Side-chain replacements in a nanobody designed against 4a-hydroxytetrahydrobiopterin dehydratase

Target, 4a-hydroxytetrahydrobiopterin dehydratase from Flavobacteriales (possibly a single domain): MNTHGLNKSLKNLKYNWKIIDNKIQIKVEFKDFVTAFEFMQEISKECIRINHHPNWTNSYNKLKISLFTHDLQKITDLDFKLAKIIDHKLSEYKI

Starting nanobody (numbered sequentially, not by an antibody scheme): QVQLVESGGGLVQPGRSLRLSCAASGYTISNAGVAWYRQAPGKQRELVASITSINFLMYADSVKGRFTISRDNGKNTVYLQMNSLKPEDTAVYYCNVLRPDYWGQGTQVTVSS

All structures and all gains or losses in binding described here are computed predictions, and none has been checked by experiment.

Step 1. The starting nanobody is the first template, and G33S adds a small polar side chain to its CDR1. Gly33 hydrogen-bonds through its backbone to Glu38 of the target. The variant scores far below the template and yields no reliable model of the complex. Glycine may be needed because space beside Glu38 is tight, or because the loop takes a shape that other residues adopt less easily.

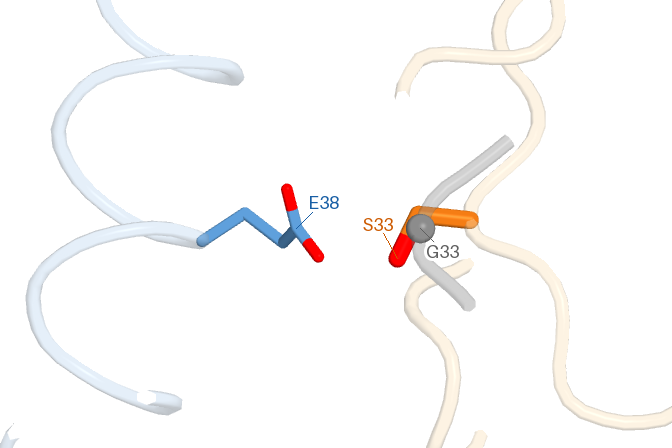
G33S near target Glu38, with the old side chain in gray, the new one in orange and target residues in blue. The close-ups each come from a single predicted structure, whose polar contacts are dashed; the discussion ignores those that don't recur across predictions.

Step 2. L98W changes a CDR3 leucine that rests against Val34 and Glu38 on a target helix. The calculation strongly disfavors the replacement, and the nanobody can no longer be placed with confidence. The indole is much larger and more rigid than leucine, so it plausibly does not fit the available space.

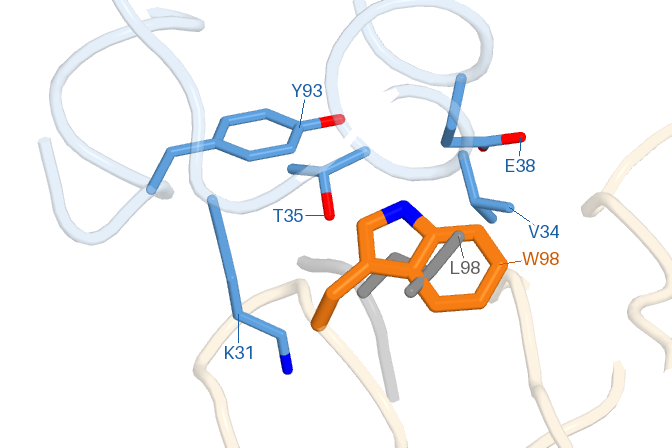
L98W with target Lys31, Val34, Thr35, Glu38 and Tyr93.

Step 3. R99D reverses a charge in CDR3. Arg99 forms salt bridges with the target's Glu42 and Glu92, packs against both and against Tyr93, and lies near the like charge of Lys89. By the model, the variant is far less likely to bind, and no dependable pose emerges. Aspartate would remove both salt bridges and face two other carboxylates, a cost that probably outweighs any attraction to Lys89.

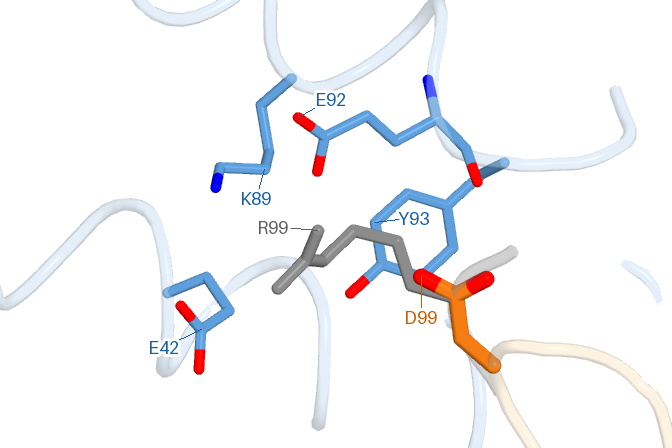
R99D with target Glu42, Lys89, Glu92 and Tyr93.

Step 4. L98P puts proline in place of the leucine that touches target Val34 and Glu38. This design underperforms the template by a wide margin in silico, and its position on the target is uncertain. Proline has a shorter reach, lacks a backbone NH and restricts the main chain, so it may both give up packing and distort CDR3.

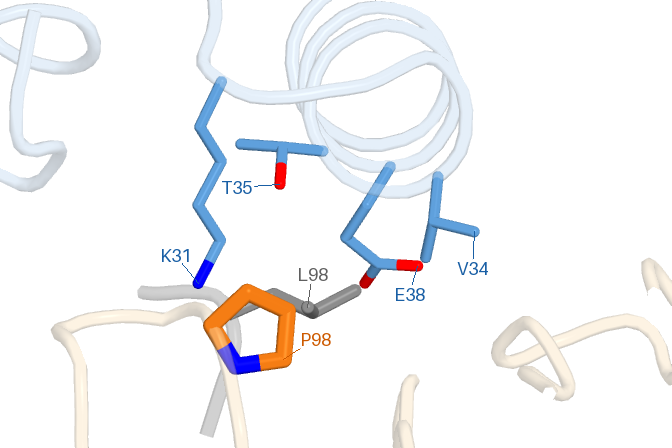
L98P with target Lys31, Val34, Thr35 and Glu38.

Step 5. S50A removes the hydroxyl from a CDR2 serine that sits against target Val34. The variant scores above the template and takes its place. Ala50 touches the same valine, so the gain is not explained by a new partner. More likely, a methyl group suits this nonpolar spot, which the nanobody's Leu47 and Met58 also cover, better than a hydroxyl that must shed water to enter it.

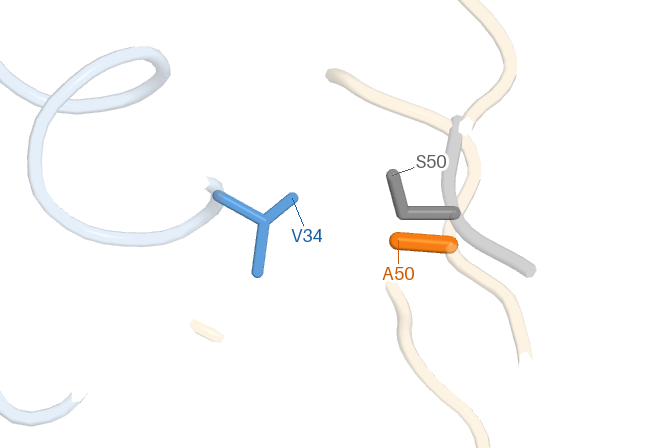
S50A beside target Val34.

Step 6. On the template now carrying Ala50, L98F makes the side chain facing target Val34 and Glu38 aromatic. The result is inferior by the score. Phe98 keeps both partners and also reaches Thr35. Elsewhere, the nanobody's Gly33 regains a backbone hydrogen bond to Glu38 that this template lacks, while its Asp101 loses touch with target Lys94. The ring may fit only by shifting the neighboring loops, although the contacts give no clear cause.

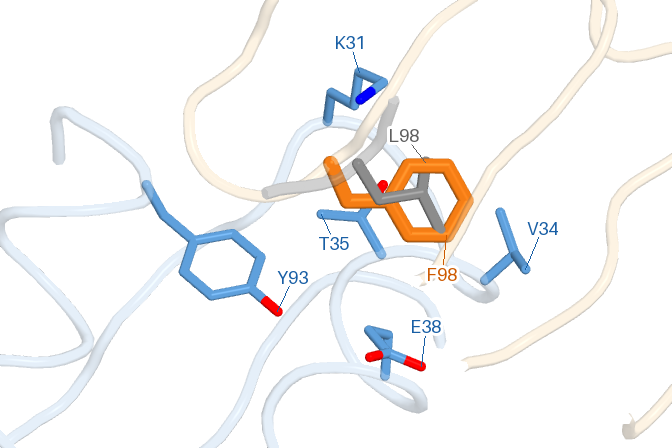
L98F with target Lys31, Val34, Thr35, Glu38 and Tyr93.

Step 7. L98P is applied again, this time in the presence of Ala50, with Leu98 still lying against target Val34 and Glu38. It scores far below the template, and no trustworthy complex is predicted. Alanine in CDR2 evidently does not compensate for what proline disturbs in CDR3.

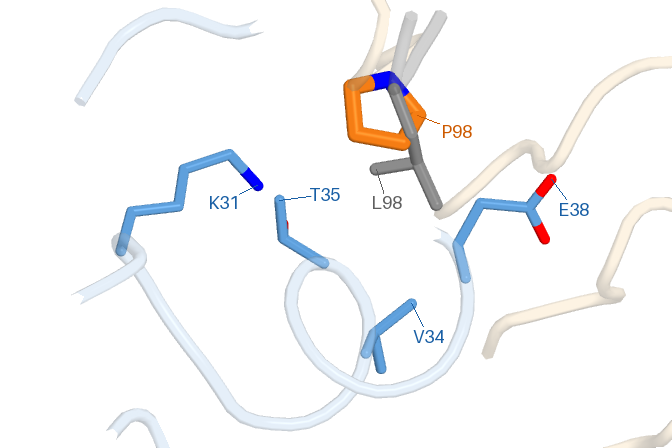
L98P near target Lys31, Val34, Thr35 and Glu38.

Step 8. L98K introduces a positive charge where leucine meets target Val34 and Glu38. The variant is heavily disfavored by the calculation and has no well-defined binding mode. Although lysine could in principle pair with Glu38, it would bring a charge close to the nonpolar Val34 and surrender leucine's branched shape. Nonpolar fit seems to matter more here than the nearby acid.

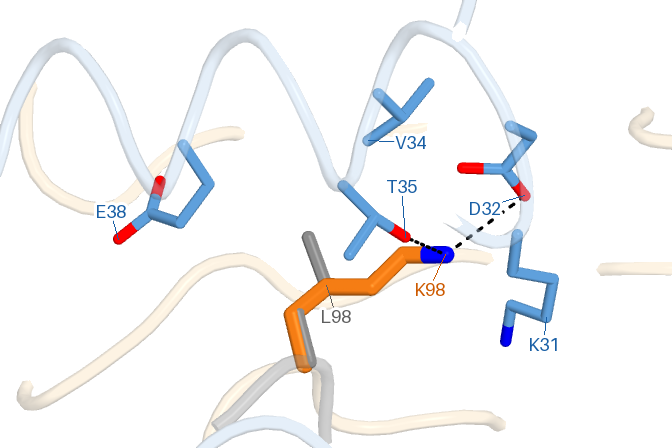
L98K with target Lys31, Asp32, Val34, Thr35 and Glu38.

Step 9. L98R exchanges the same leucine, packed against target Val34 and Glu38, for a longer cation with a flat guanidinium group. The model makes this design much less likely to bind and cannot settle on a pose. Together with the tryptophan, proline, phenylalanine and lysine variants, it suggests a site that is selective for both shape and nonpolar character.

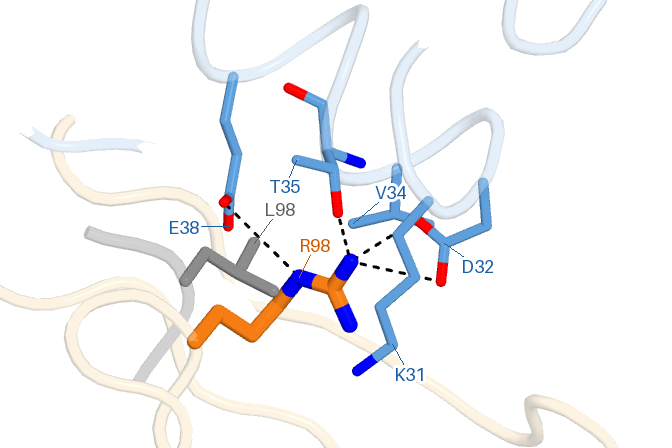
L98R with target Lys31, Asp32, Val34, Thr35 and Glu38.

Step 10. P100H replaces a CDR3 proline that only grazes target Glu92. The variant greatly outperforms the template in silico and is carried forward, together with Ala50. His100 packs against Glu92, and the nanobody's Leu98 extends its contact to target Thr35, while Asp101 no longer touches target Lys94. Histidine offers more surface and polar groups suited to an acidic neighbor. Removing proline also frees a backbone NH and relaxes the loop, so the gain may come from the main chain as well as the side chain.

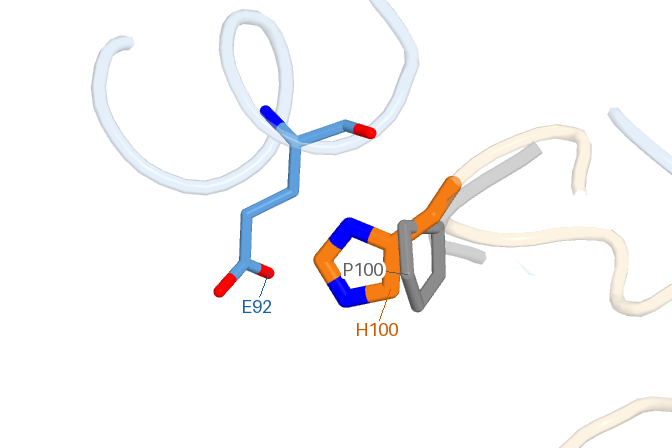
P100H beside target Glu92.

Step 11. N96D converts a CDR3 amide, hydrogen-bonded to target Lys31, into a carboxylate of similar size. By the score, it is markedly inferior to the template. Asp96 does form a salt bridge with Lys31, and the nanobody gains a Gly33 backbone bond to target Glu38 and a Thr52 contact with target Phe37. However, its Tyr37 stops packing against Lys31, and its Leu98 leaves Thr35. The new charge may cost more to strip of water than the bridge repays, particularly as the nanobody's Asp101 already pairs with this lysine.

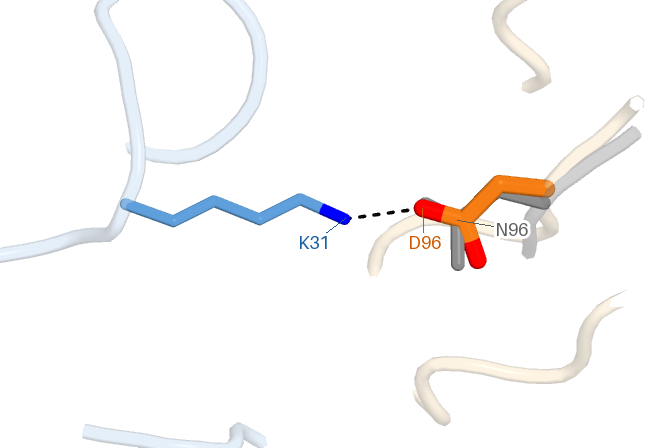
N96D beside target Lys31.

Step 12. R99H substitutes an imidazole for the arginine that bridges target Glu42 and Glu92 and touches Tyr93. The calculation disfavors it by a large margin. His99 hydrogen-bonds to both glutamates and packs against them, Lys89 and Tyr93, but both salt bridges are gone. Because histidine is mostly uncharged at neutral pH, this result and that for aspartate suggest that the acidic pair needs a full positive charge.

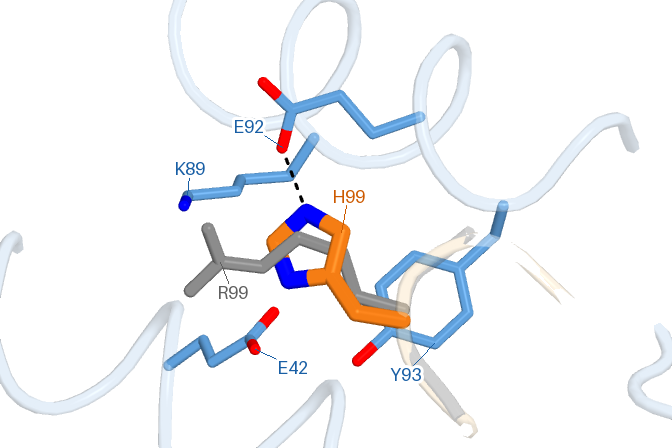
R99H with target Glu42, Lys89, Glu92 and Tyr93.

Step 13. S53M+I54L+R99K alters CDR2 and CDR3 together. Ser53 hydrogen-bonds to target Glu38 through both backbone and side chain, Ile54 rests on Gln41, and Arg99 pairs with Glu42 and Glu92. The combination is superior by the score and becomes the template, retaining Ala50 and His100. Met53 keeps the backbone bond and trades the hydroxyl bond for packing along Glu38, Gln41 and Glu42. Leu54 still lies on Gln41 and adds a backbone hydrogen bond to it, while Lys99 preserves both salt bridges. The nanobody's Gly33 again bonds to Glu38 and its Asp101 packs and forms a salt bridge with target Lys94, although Leu98 loses Thr35. Broader coverage of the helix with the charge pairing intact is a plausible explanation, but no single replacement can be credited.

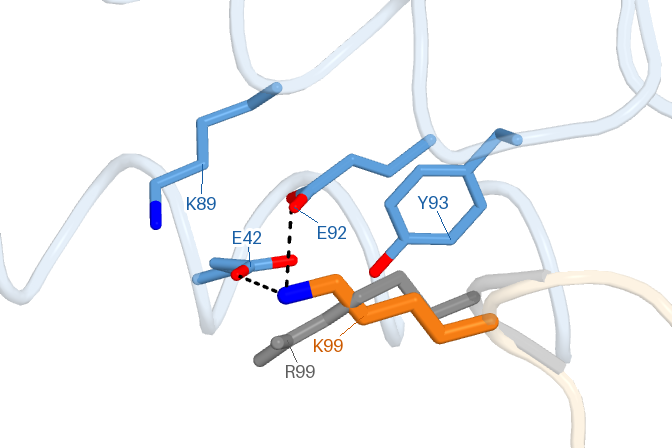
R99K with target Glu42, Lys89, Glu92 and Tyr93.

Step 14. L98F is tested on this new template, where Leu98 contacts target Val34 and Glu38. The variant scores far below it. Phe98 again adds Thr35, the nanobody's Leu54 and Asp101 come to touch target Lys45 and Lys31 respectively, and Lys99 gains a main-chain hydrogen bond with target Lys94. In exchange, the framework residues Tyr37 and Leu47 lose their packing on target Lys31 and Val34, and Met53 loses its packing on Glu38. The larger ring appears to shift the nanobody, and the new contacts do not make up for those it displaces.

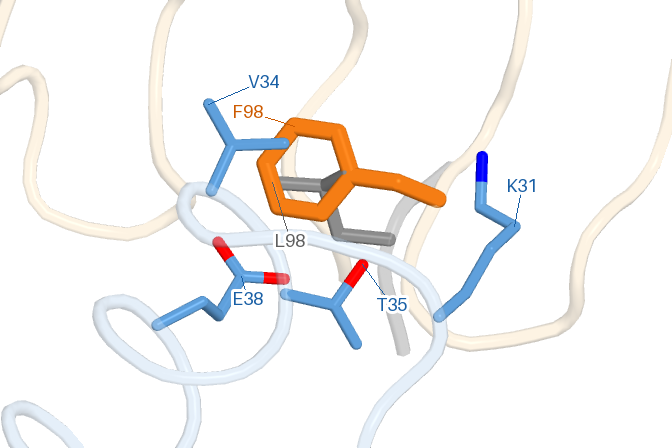
L98F near target Lys31, Val34, Thr35 and Glu38.

Step 15. G33I places a branched nonpolar side chain on the CDR1 residue whose backbone bonds to target Glu38. In silico it underperforms severely, leaving no credible docked arrangement. Since serine is also rejected, polarity is unlikely to be the issue, and the position may simply not accommodate a side chain.

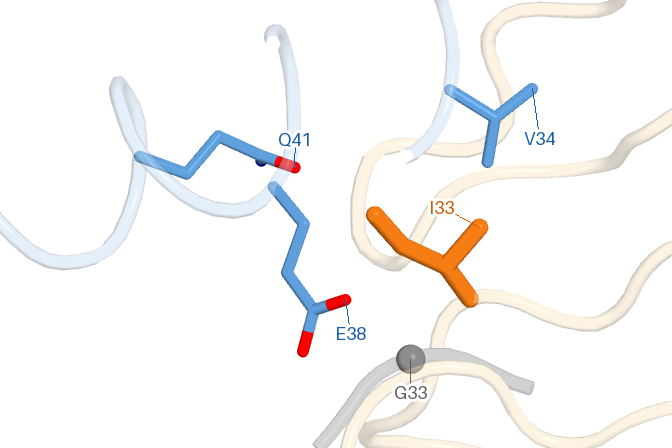
G33I with target Val34, Glu38 and Gln41.

Step 16. F56S+L98F+K99Q changes three contacts at once. In CDR2, Phe56 lies against target Phe37 and Gln41; in CDR3, Leu98 covers Val34 and Glu38, and Lys99 bridges Glu42 and Glu92. According to the model, the variant is far less likely to bind, and its placement is unresolved. L98F alone already costs this template heavily, so the effects of the other two replacements cannot be separated. Losing a nonpolar ring and a positive charge could each add to the penalty.

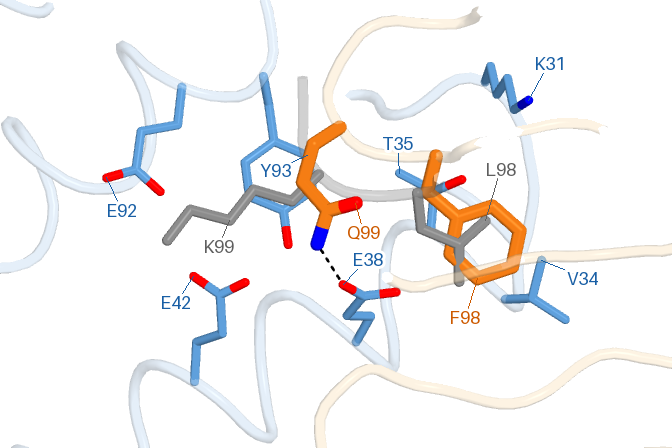
K99Q+L98F with target Lys31, Val34, Thr35, Glu38, Glu42, Glu92 and Tyr93.

Step 17. F56L exchanges the ring that touches target Phe37 and Gln41 for a smaller aliphatic group. The variant scores about level with the template, which keeps Phe56. Leu56 still packs against Phe37 but no longer reaches Gln41. Nonpolar contact with Phe37 thus seems sufficient, with little need for an aromatic side chain.

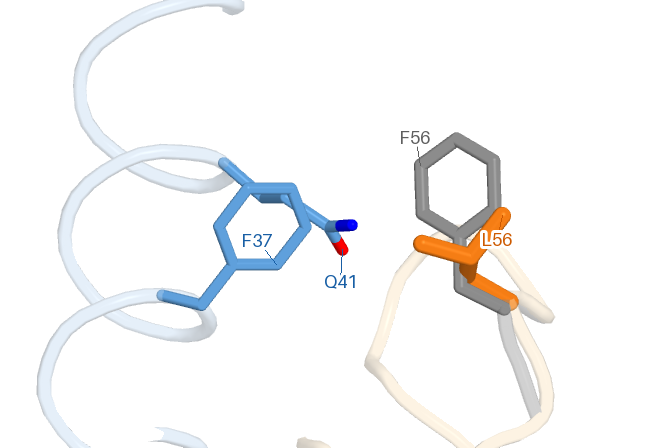
F56L with target Phe37 and Gln41.

The best design overall is the template from step 13, which carries S50A+S53M+I54L+R99K+P100H. It scores far above the starting nanobody, and its interface is predicted with confidence.

Final nanobody: QVQLVESGGGLVQPGRSLRLSCAASGYTISNAGVAWYRQAPGKQRELVAAITMLNFLMYADSVKGRFTISRDNGKNTVYLQMNSLKPEDTAVYYCNVLKHDYWGQGTQVTVSS

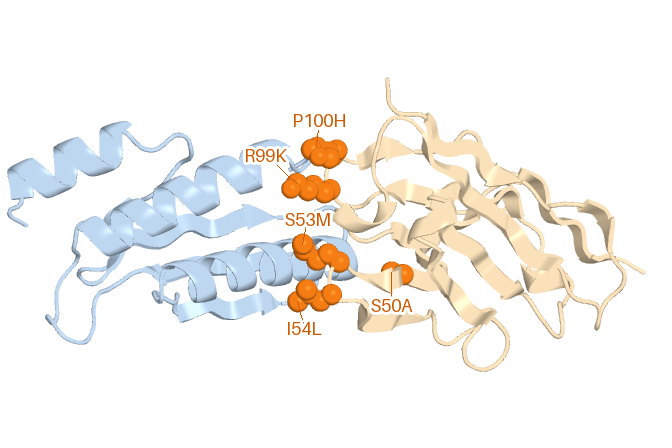
The whole final complex, with the target in pale blue, the nanobody in pale orange and the side chains that differ from the start as orange spheres.

The predictions favor a binder that covers the nonpolar target patch of Phe33, Val34 and Phe37 with closely fitting nonpolar side chains. In this nanobody, Leu47, Ala50, Met58 and Leu98 meet Val34, with alanine preferred to serine at position 50, and either phenylalanine or leucine at position 56 serves against Phe37. Further along the helix, target Glu38 and Gln41 take hydrogen bonds from the backbones of Gly33, Met53 and Leu54 and from Thr52. Methionine and leucine at positions 53 and 54 also pack there, though they are favored only as part of a combination.

Around this patch, the calculations favor a positive charge at nanobody position 99, arginine or lysine, to pair with target Glu42 and Glu92. Histidine is strongly preferred to proline at position 100, where in the final model it packs against Glu92 and hydrogen-bonds to that residue's backbone. Target Lys31 is met by a neutral Asn96 and by Asp101, which also pairs with Lys94, while the framework Tyr37 packs against Lys31 and hydrogen-bonds to Asp32.

The predictions argue against adding a side chain at nanobody position 33, replacing Leu98 with an aromatic residue, a cation or proline, removing the positive charge at position 99, or placing an acid at position 96. An added contact or salt bridge is not enough for a predicted gain, and the favored designs keep the fit around target Val34 and the charge pairing with Glu42 and Glu92 intact.